Nanobody design against a bacterial protein annotated as Neuromedin U

The target is a bacterial protein annotated as Neuromedin U, and the binder is a nanobody of 113 residues.

Target sequence: MSRFHSGTLAGILALVLLNAASAQAQDGNLAQQAQNPIANLISVPFQNNTNFNVGPYDNDQNILNIQPVIPFKLNEDWNLVTRWILPVVYQPAVYQGDESDFGLGNFNPSFFFVNQVSPTLMIGAGPTFLLPTATDNSLGPEKWGAGPTAAIVWTPSKWVVGALVNNIWSFAGDGSDPDVNAFLFQYFVNYNLKNGWYLTSAPIITANWEAPSDDQWTLPFGGGVGRVFNIGSQPVNMSLQAYDNVITPQNGPDWQARFQIQLLFPTGG

Starting binder: QVQLQESGGGLVQAGGSLRLSCAASGNKSVFKEMGWYRQAPGKEREFVAAIEYDGDADYADSVKGRFTISRDNAKNTVYLQMNSLKPEDTAVYYCASAYGEYWGQGTQVTVSS

A model of the two together, with the target as the first chain:
């Protein structure tokens, strides 16, 4: 086992915590909005996911998701919340003779029609799409996809608890590329502490229905810590999470680390 | 439109009690947290009490034990029961929601010695 990677991760965590501790704290309401994927809040998350020990050579995959969230008020009880995910991917060599690749993955816009059921409960549903923007086939198939997406979020007192689910099926694109039939389920549990700190667990569970039955699922388990604070006049949300892949396909990653910095644009006037 | 309408203010002797009410209407999302702030002449507006939709309440130190905030979710109304009033509680009391994003017009509370 490489002790080199363990020391690097600990160093990164320490640097994140040190920087967060030196900044101004934010009120808990903004933290709850930042933790809610269908909130009525303009935000731009930069979410870096590192998947460790991919393939027989134990290489690491890195995916940076740039994820603007832009809500549009429809009426007193309804918003249209748009989420736009552009992956920036480092794909390592998986087999002998392969080369690593770096570039864009497939763009994933989603549209949630969100109903405010009560002051603490919202539900949303709508379409999600996959666009063939990958800069190489190792970074994503040249396929157009679509499917339904839905979310539920409950925000009592200090909590943000919820789930997001979708499935995307390809319907067009390069016939020589693999079909897409992809399931995503993410649950999230956040507990807000004083001074903008929070505890979080938000594993992203996926299944590739096109894969053999023993290689379909990735099921991570874990969590982390975050803080909402100001850098000067700019509110941000930073978090660091780690997950063990308790179920993973053959040659899938053993575990993952997630670092996020999210720019927040509250409607303060 | 979000609307917050206070009532129940007035003149009371020190040691007395008042109950403020705030009726709210409009966008449900802005009424998860509701609360009361107050502003005495020449002073900044200060936090008094807040209550979450599930009933979890928080109070300023200066009013703990004397004031009680409550809410009736069916009526979308929040209440501030003010007991053992002191002259320093004299202020305009404002209903607020969404952590101070929305405000009512205010109601005067005057505590005479």

The site comprises target residues N29 and Q32 in helical structure, N115 to S118 in a strand, and the loop residues E76, D77, P119, T120 and T155 to K158. Numbering runs sequentially along each chain and follows no antibody scheme. All structures here are computed models, and the binding outcomes are predictions drawn from them, not measurements.

Each round makes replacements in the binder and compares the result with the baseline, the best design so far. CDR1, CDR2 and CDR3 are the nanobody's binding loops.

Round 1. Q: Is the S29→A variant predicted to be a stronger binder? A: Yes, stronger. In CDR1, serine and alanine both rest against target Q116, and binder D54 gains a hydrogen bond to the backbone of target S157. The serine makes no hydrogen bond to the target, so a small nonpolar side chain may suit this spot better. A29 enters the baseline.

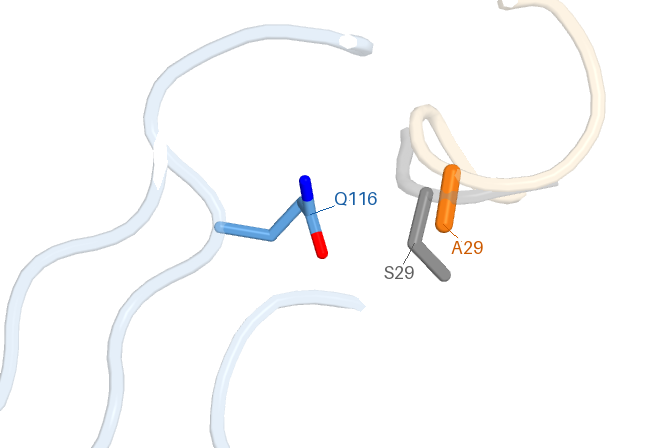
S29→A beside target Q116, with the old side chain gray, the new one orange and target residues blue. Throughout, dashed lines are the polar contacts of just the one model drawn; the text counts only contacts that most of the models share.

Round 2. Q: Should we expect Y99→E/E101→M to bind worse than the baseline? A: Yes, worse. Both replacements are in CDR3. Glutamate lies against target N29 as tyrosine does, methionine only grazes the target's last residues, and binder D56 stops packing against target S157. Losing the aromatic ring may matter, but the two effects cannot be separated. Neither replacement is kept.

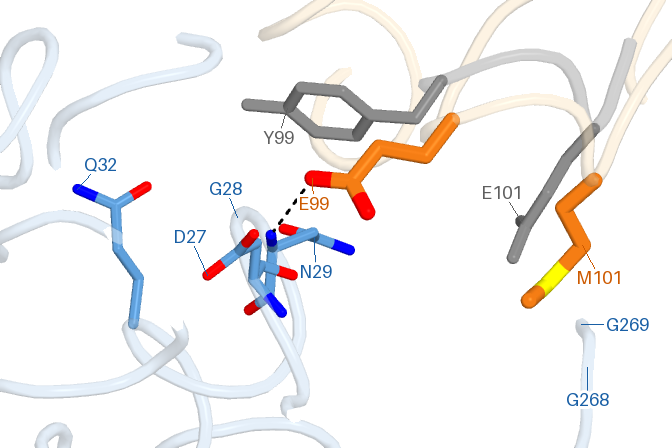
Y99→E/E101→M with target N29, Q32, G268 and G269.

Round 3. Q: After Y53→L, does predicted binding go down? A: Yes, sharply. This CDR2 tyrosine lies against target P119 and T120, and with leucine the model cannot place the binder reliably. Aromatic rings stack well on proline, and leucine probably cannot supply the same flat surface. Y53 stays.

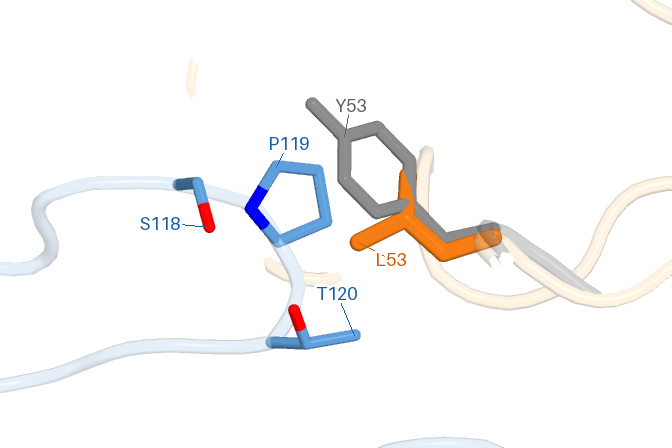
Y53→L laid onto the baseline pose, with target S118, P119 and T120.

Round 4. Q: Is modeled binding better after D54→S, or not? A: No, it is worse. The CDR2 aspartate sits against target S157 and hydrogen-bonds to its backbone. Serine makes no lasting contact, and nearby binder D56 also loses its hydrogen bond and packing with S157. The aspartate seems to help hold this part of the loop on the target, and it stays.

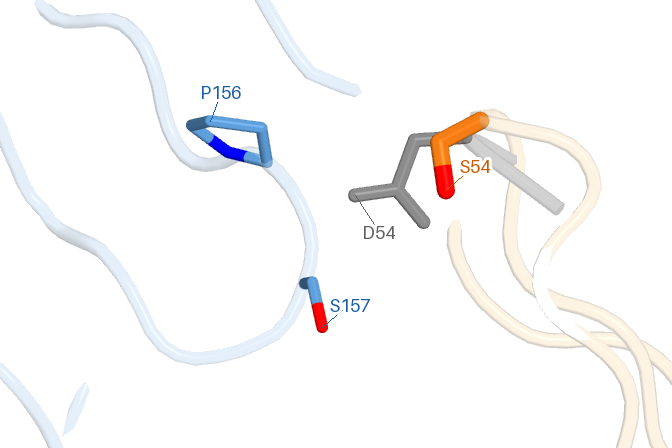
D54→S with target P156 and S157.

Round 5. Q: Does D54→R/Y99→G make a stronger binder in the prediction? A: No, a far weaker one. The model finds no dependable arrangement for the complex. Arginine reverses the charge of the residue bonded to target S157, while glycine removes the ring that rests on target N29. Either could be responsible, and both are discarded.

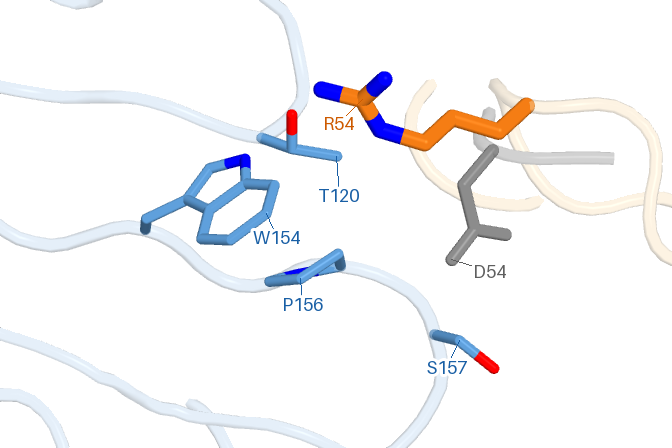
D54→R with target T120, W154, P156 and S157.

Round 6. Q: Is K32→D expected to fall below the baseline? A: Yes, far below. This CDR1 lysine hydrogen-bonds to target Q32 and lies along target P119 and T120, whereas the aspartate variant has no trustworthy pose. A short, negative side chain probably offers neither the reach nor the hydrogen-bond donor needed here. The lysine stays.

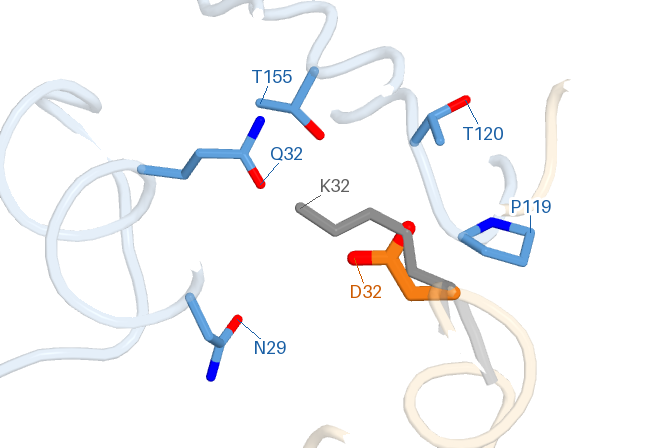
K32→D laid onto the baseline pose, with target N29, Q32, P119, T120 and T155.

Round 7. Q: Does predicted binding drop with K28→R? A: No, it goes up instead. The CDR1 lysine forms a salt bridge with target D77 and hydrogen bonds to the backbone of target Q116 and V117. Arginine keeps the salt bridge and the Q116 bond, loses the V117 bond, and packs against all three residues. Binder N27 now meets target E76, and binder K32 gains packing and a hydrogen bond to the backbone at target T155. Arginine's broad, flat tip may seat the loop more snugly while preserving the charge. R28 joins the baseline.

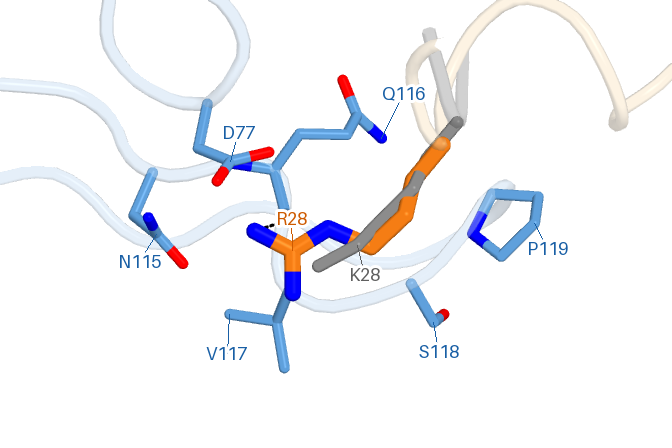
K28→R with target D77 and N115 to P119.

Round 8. Q: Does D54→N improve computed binding, or not? A: No, it makes it much worse. Aspartate bonds to the backbone of target S157, but with asparagine the binder has no reliable placement. The two are nearly the same shape, which suggests that the negative charge, or a pair of accepting oxygens, matters. The contacts do not explain why asparagine costs more than serine did. D54 stays.

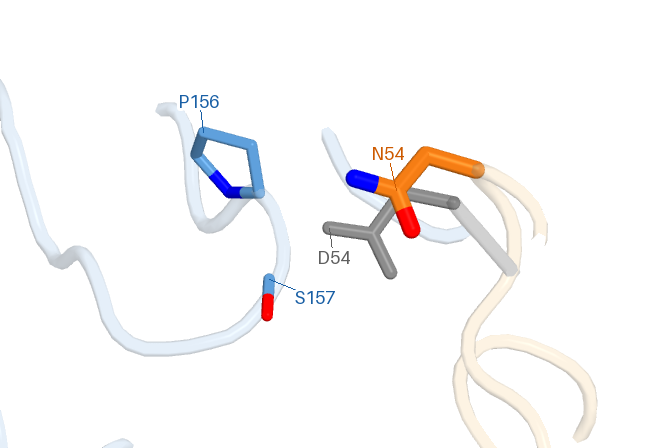
D54→N with target P156 and S157.

Round 9. Q: Is the F31→L variant a stronger binder in the model? A: Yes, stronger. Both side chains only brush target P119 from CDR1, and binder D54 even loses its packing against target S157. The contacts do not account for the gain, though leucine may fit better within the binder's own loop. L31 is carried forward.

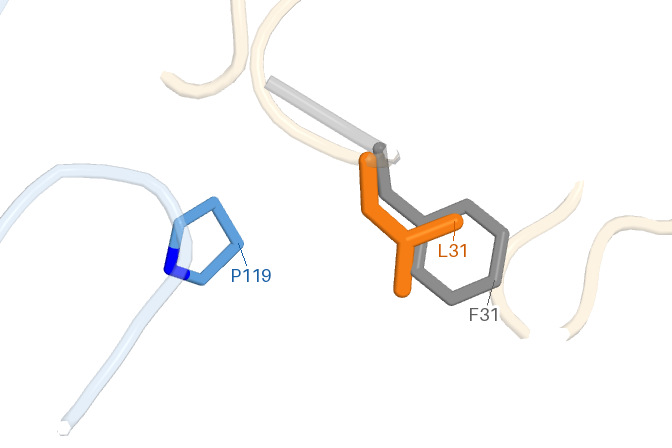
F31→L near target P119.

Round 10. Q: Should A98→G be expected to bind worse than the baseline? A: No, about the same. Neither residue at this CDR3 position keeps contact with the target, so losing the methyl group plausibly costs the interface nothing. The baseline retains A98.

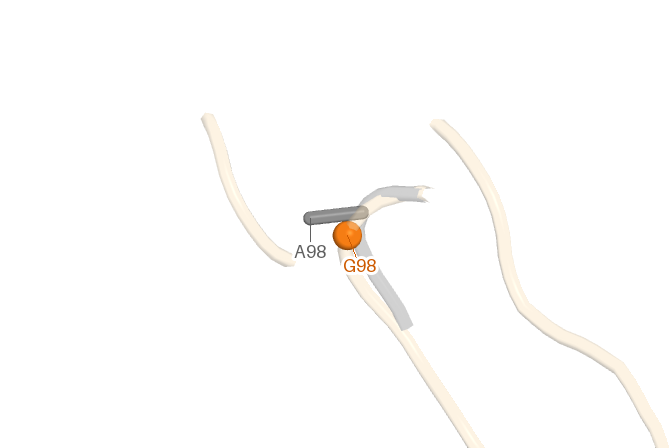
A98→G, with no target residue close enough to be drawn.

Round 11. Q: With G26→E, does modeled binding go down? A: Yes, a long way. The CDR1 glycine just reaches target E76, and the glutamate variant cannot be placed with confidence. Its negative charge may be repelled by target E76 and D77, or the loop may need a backbone shape that glycine adopts most easily. G26 stays.

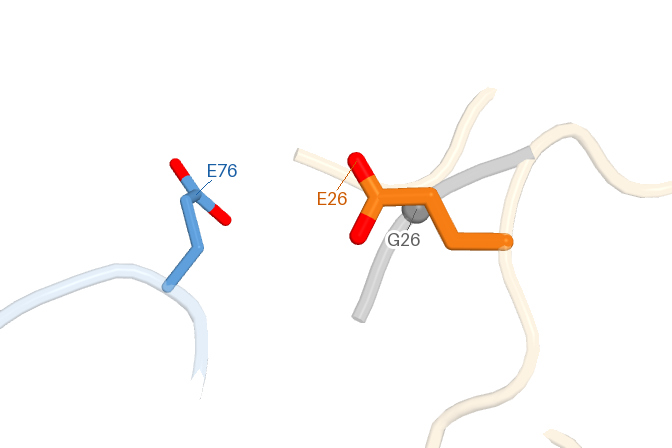
G26→E near target E76.

Round 12. Q: Is predicted binding better after D54→L/Y99→I, or not? A: No, it is worse. The binder shifts on the target. Leucine rests on target P156 in place of the hydrogen bond to S157, and isoleucine loses the contact with target N29. Binder L31 settles against target P119, but binder K32 lets go of target T155. The new nonpolar contacts apparently do not repay these losses, though neither replacement can be blamed alone. Both are dropped.

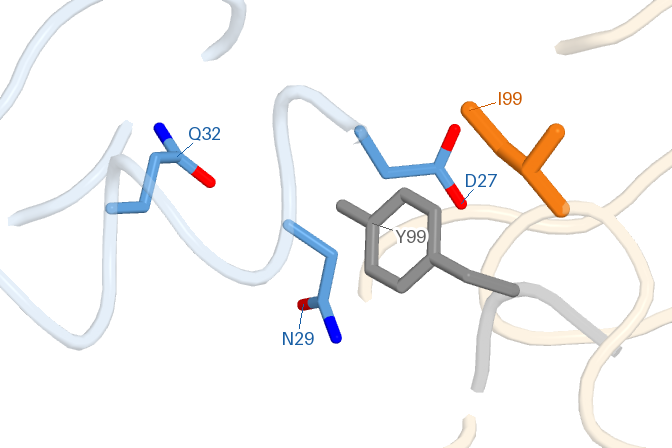
Y99→I with target D27, N29 and Q32.

Round 13. Q: Is the A57→T variant predicted to bind more strongly? A: No, it binds about as well. This CDR2 position has no lasting contact with the target as either residue, so threonine's extra bulk and hydroxyl appear to find no partner there. The baseline keeps A57.

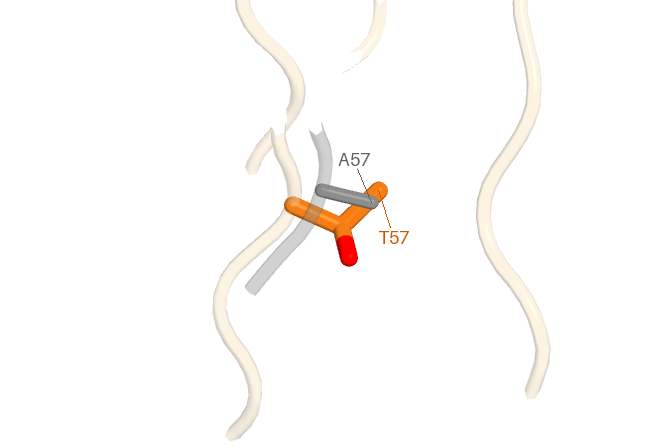
A57→T, with no target residue close enough to be drawn.

Round 14. Q: Do we expect V30→S/A98→G to bind worse than the baseline? A: No, it should bind better. Neither position holds a contact with the target before or after, but binder D54 packs against target S157 again. A98→G alone made no clear difference in this same baseline, which points to V30→S in CDR1 or to the combination. The effect is presumably indirect, perhaps through loop shape. Both replacements are kept.

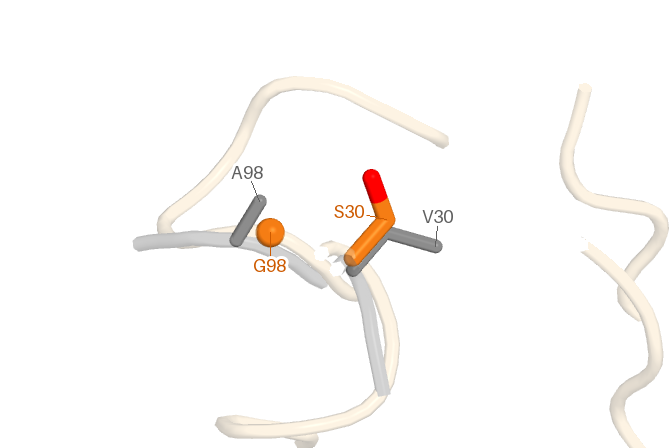
V30→S/A98→G, with no target residue close enough to be drawn.

Round 15. Q: After R28→K/A29→S, does computed binding fall? A: Yes, it falls. Lysine still lies against target Q116, S118 and P119, and it bonds to the backbone of V117 in place of Q116. However, it loses all of arginine's contacts with target D77, including the salt bridge, and binder N27 comes away from target E76. Serine touches target Q116 as alanine does. The pair undoes two earlier gains, so both may contribute. R28 and A29 stay.

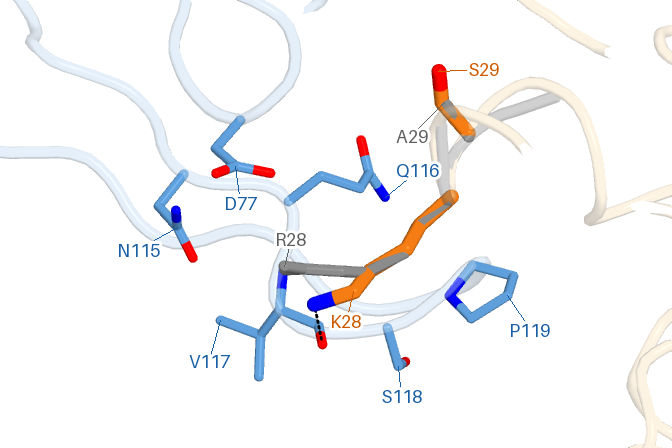
R28→K/A29→S with target D77 and N115 to P119.

Round 16. Q: Does R28→H give better predicted binding, or not? A: No, far worse. Arginine links target D77 with Q116, S118 and P119, while histidine merely skims P119. Binder N27 also loses its backbone hydrogen bond to target E76. Histidine is shorter and mostly uncharged at neutral pH, so it probably cannot span this patch or pair with D77. R28 stays.

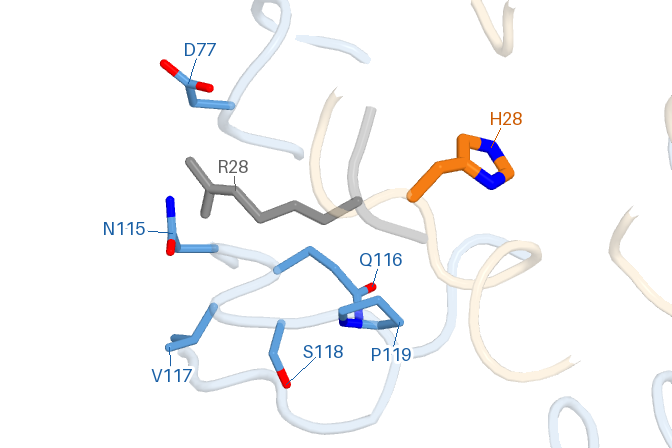
R28→H with target D77 and N115 to P119.

Round 17. Q: Is the Y53→M variant expected to be a stronger binder? A: No, it is much weaker. Tyrosine covers target P119 and T120, and methionine leaves the model without a credible pose. As with leucine, a nonpolar side chain alone seems insufficient, although these rounds do not separate the role of the ring from that of its hydroxyl. Y53 stays.

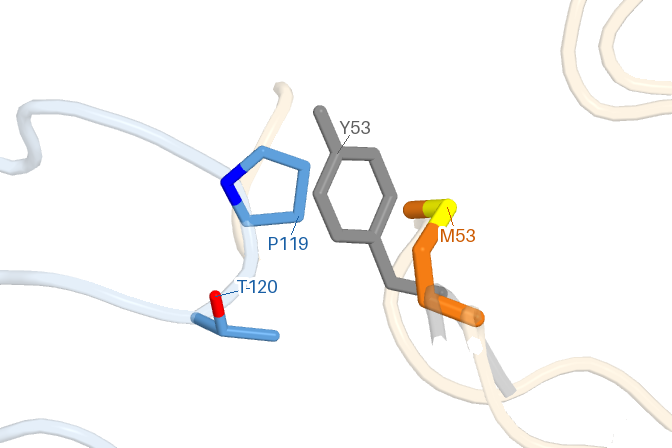
Y53→M with target P119 and T120.

The best design overall comes from round 14 and carries K28→R/S29→A/V30→S/F31→L/A98→G. It is predicted to bind far better than the starting nanobody, and its interface is modeled with confidence.

Final binder: QVQLQESGGGLVQAGGSLRLSCAASGNRASLKEMGWYRQAPGKEREFVAAIEYDGDADYADSVKGRFTISRDNAKNTVYLQMNSLKPEDTAVYYCASGYGEYWGQGTQVTVSS

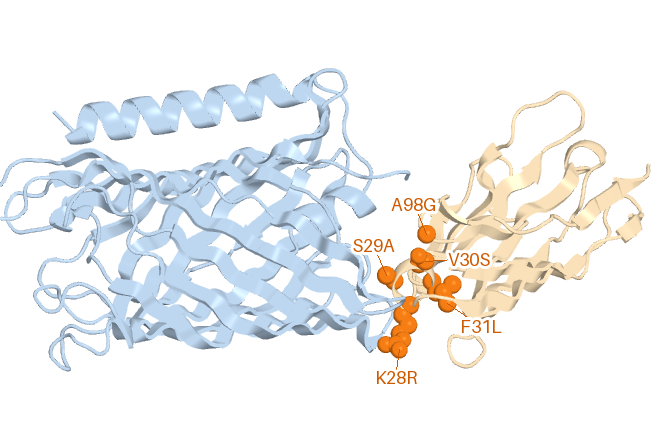
The final complex, with the target pale blue, the binder pale orange and side chains that differ from the start as orange spheres.

For this target, the predictions favor an interface carried mainly by CDR1 and CDR2. In CDR1, they favor a long, positive side chain at binder position 28, with arginine ahead of lysine, to pair with target D77 and lie along Q116 to P119. Beside it, binder N27 meets target E76, and a small alanine at 29 rests on target Q116. Lysine at 32 reaches target Q32 and T155 across P119 and T120. Leucine at 31 and the S30/G98 pair also help, apparently indirectly.

In CDR2, they favor tyrosine at 53 over target P119 and T120, and aspartate at 54 against target S157. Binder E52 and D56 also contact S157, and D56 forms a salt bridge with target K158, though neither is varied here. In CDR3, Y99 on target N29 looks worth keeping, but it is only ever replaced alongside another residue.

The predictions argue against glutamate at binder position 26, histidine at 28, aspartate at 32, leucine or methionine at 53, and giving up the aspartate at 54, even for asparagine.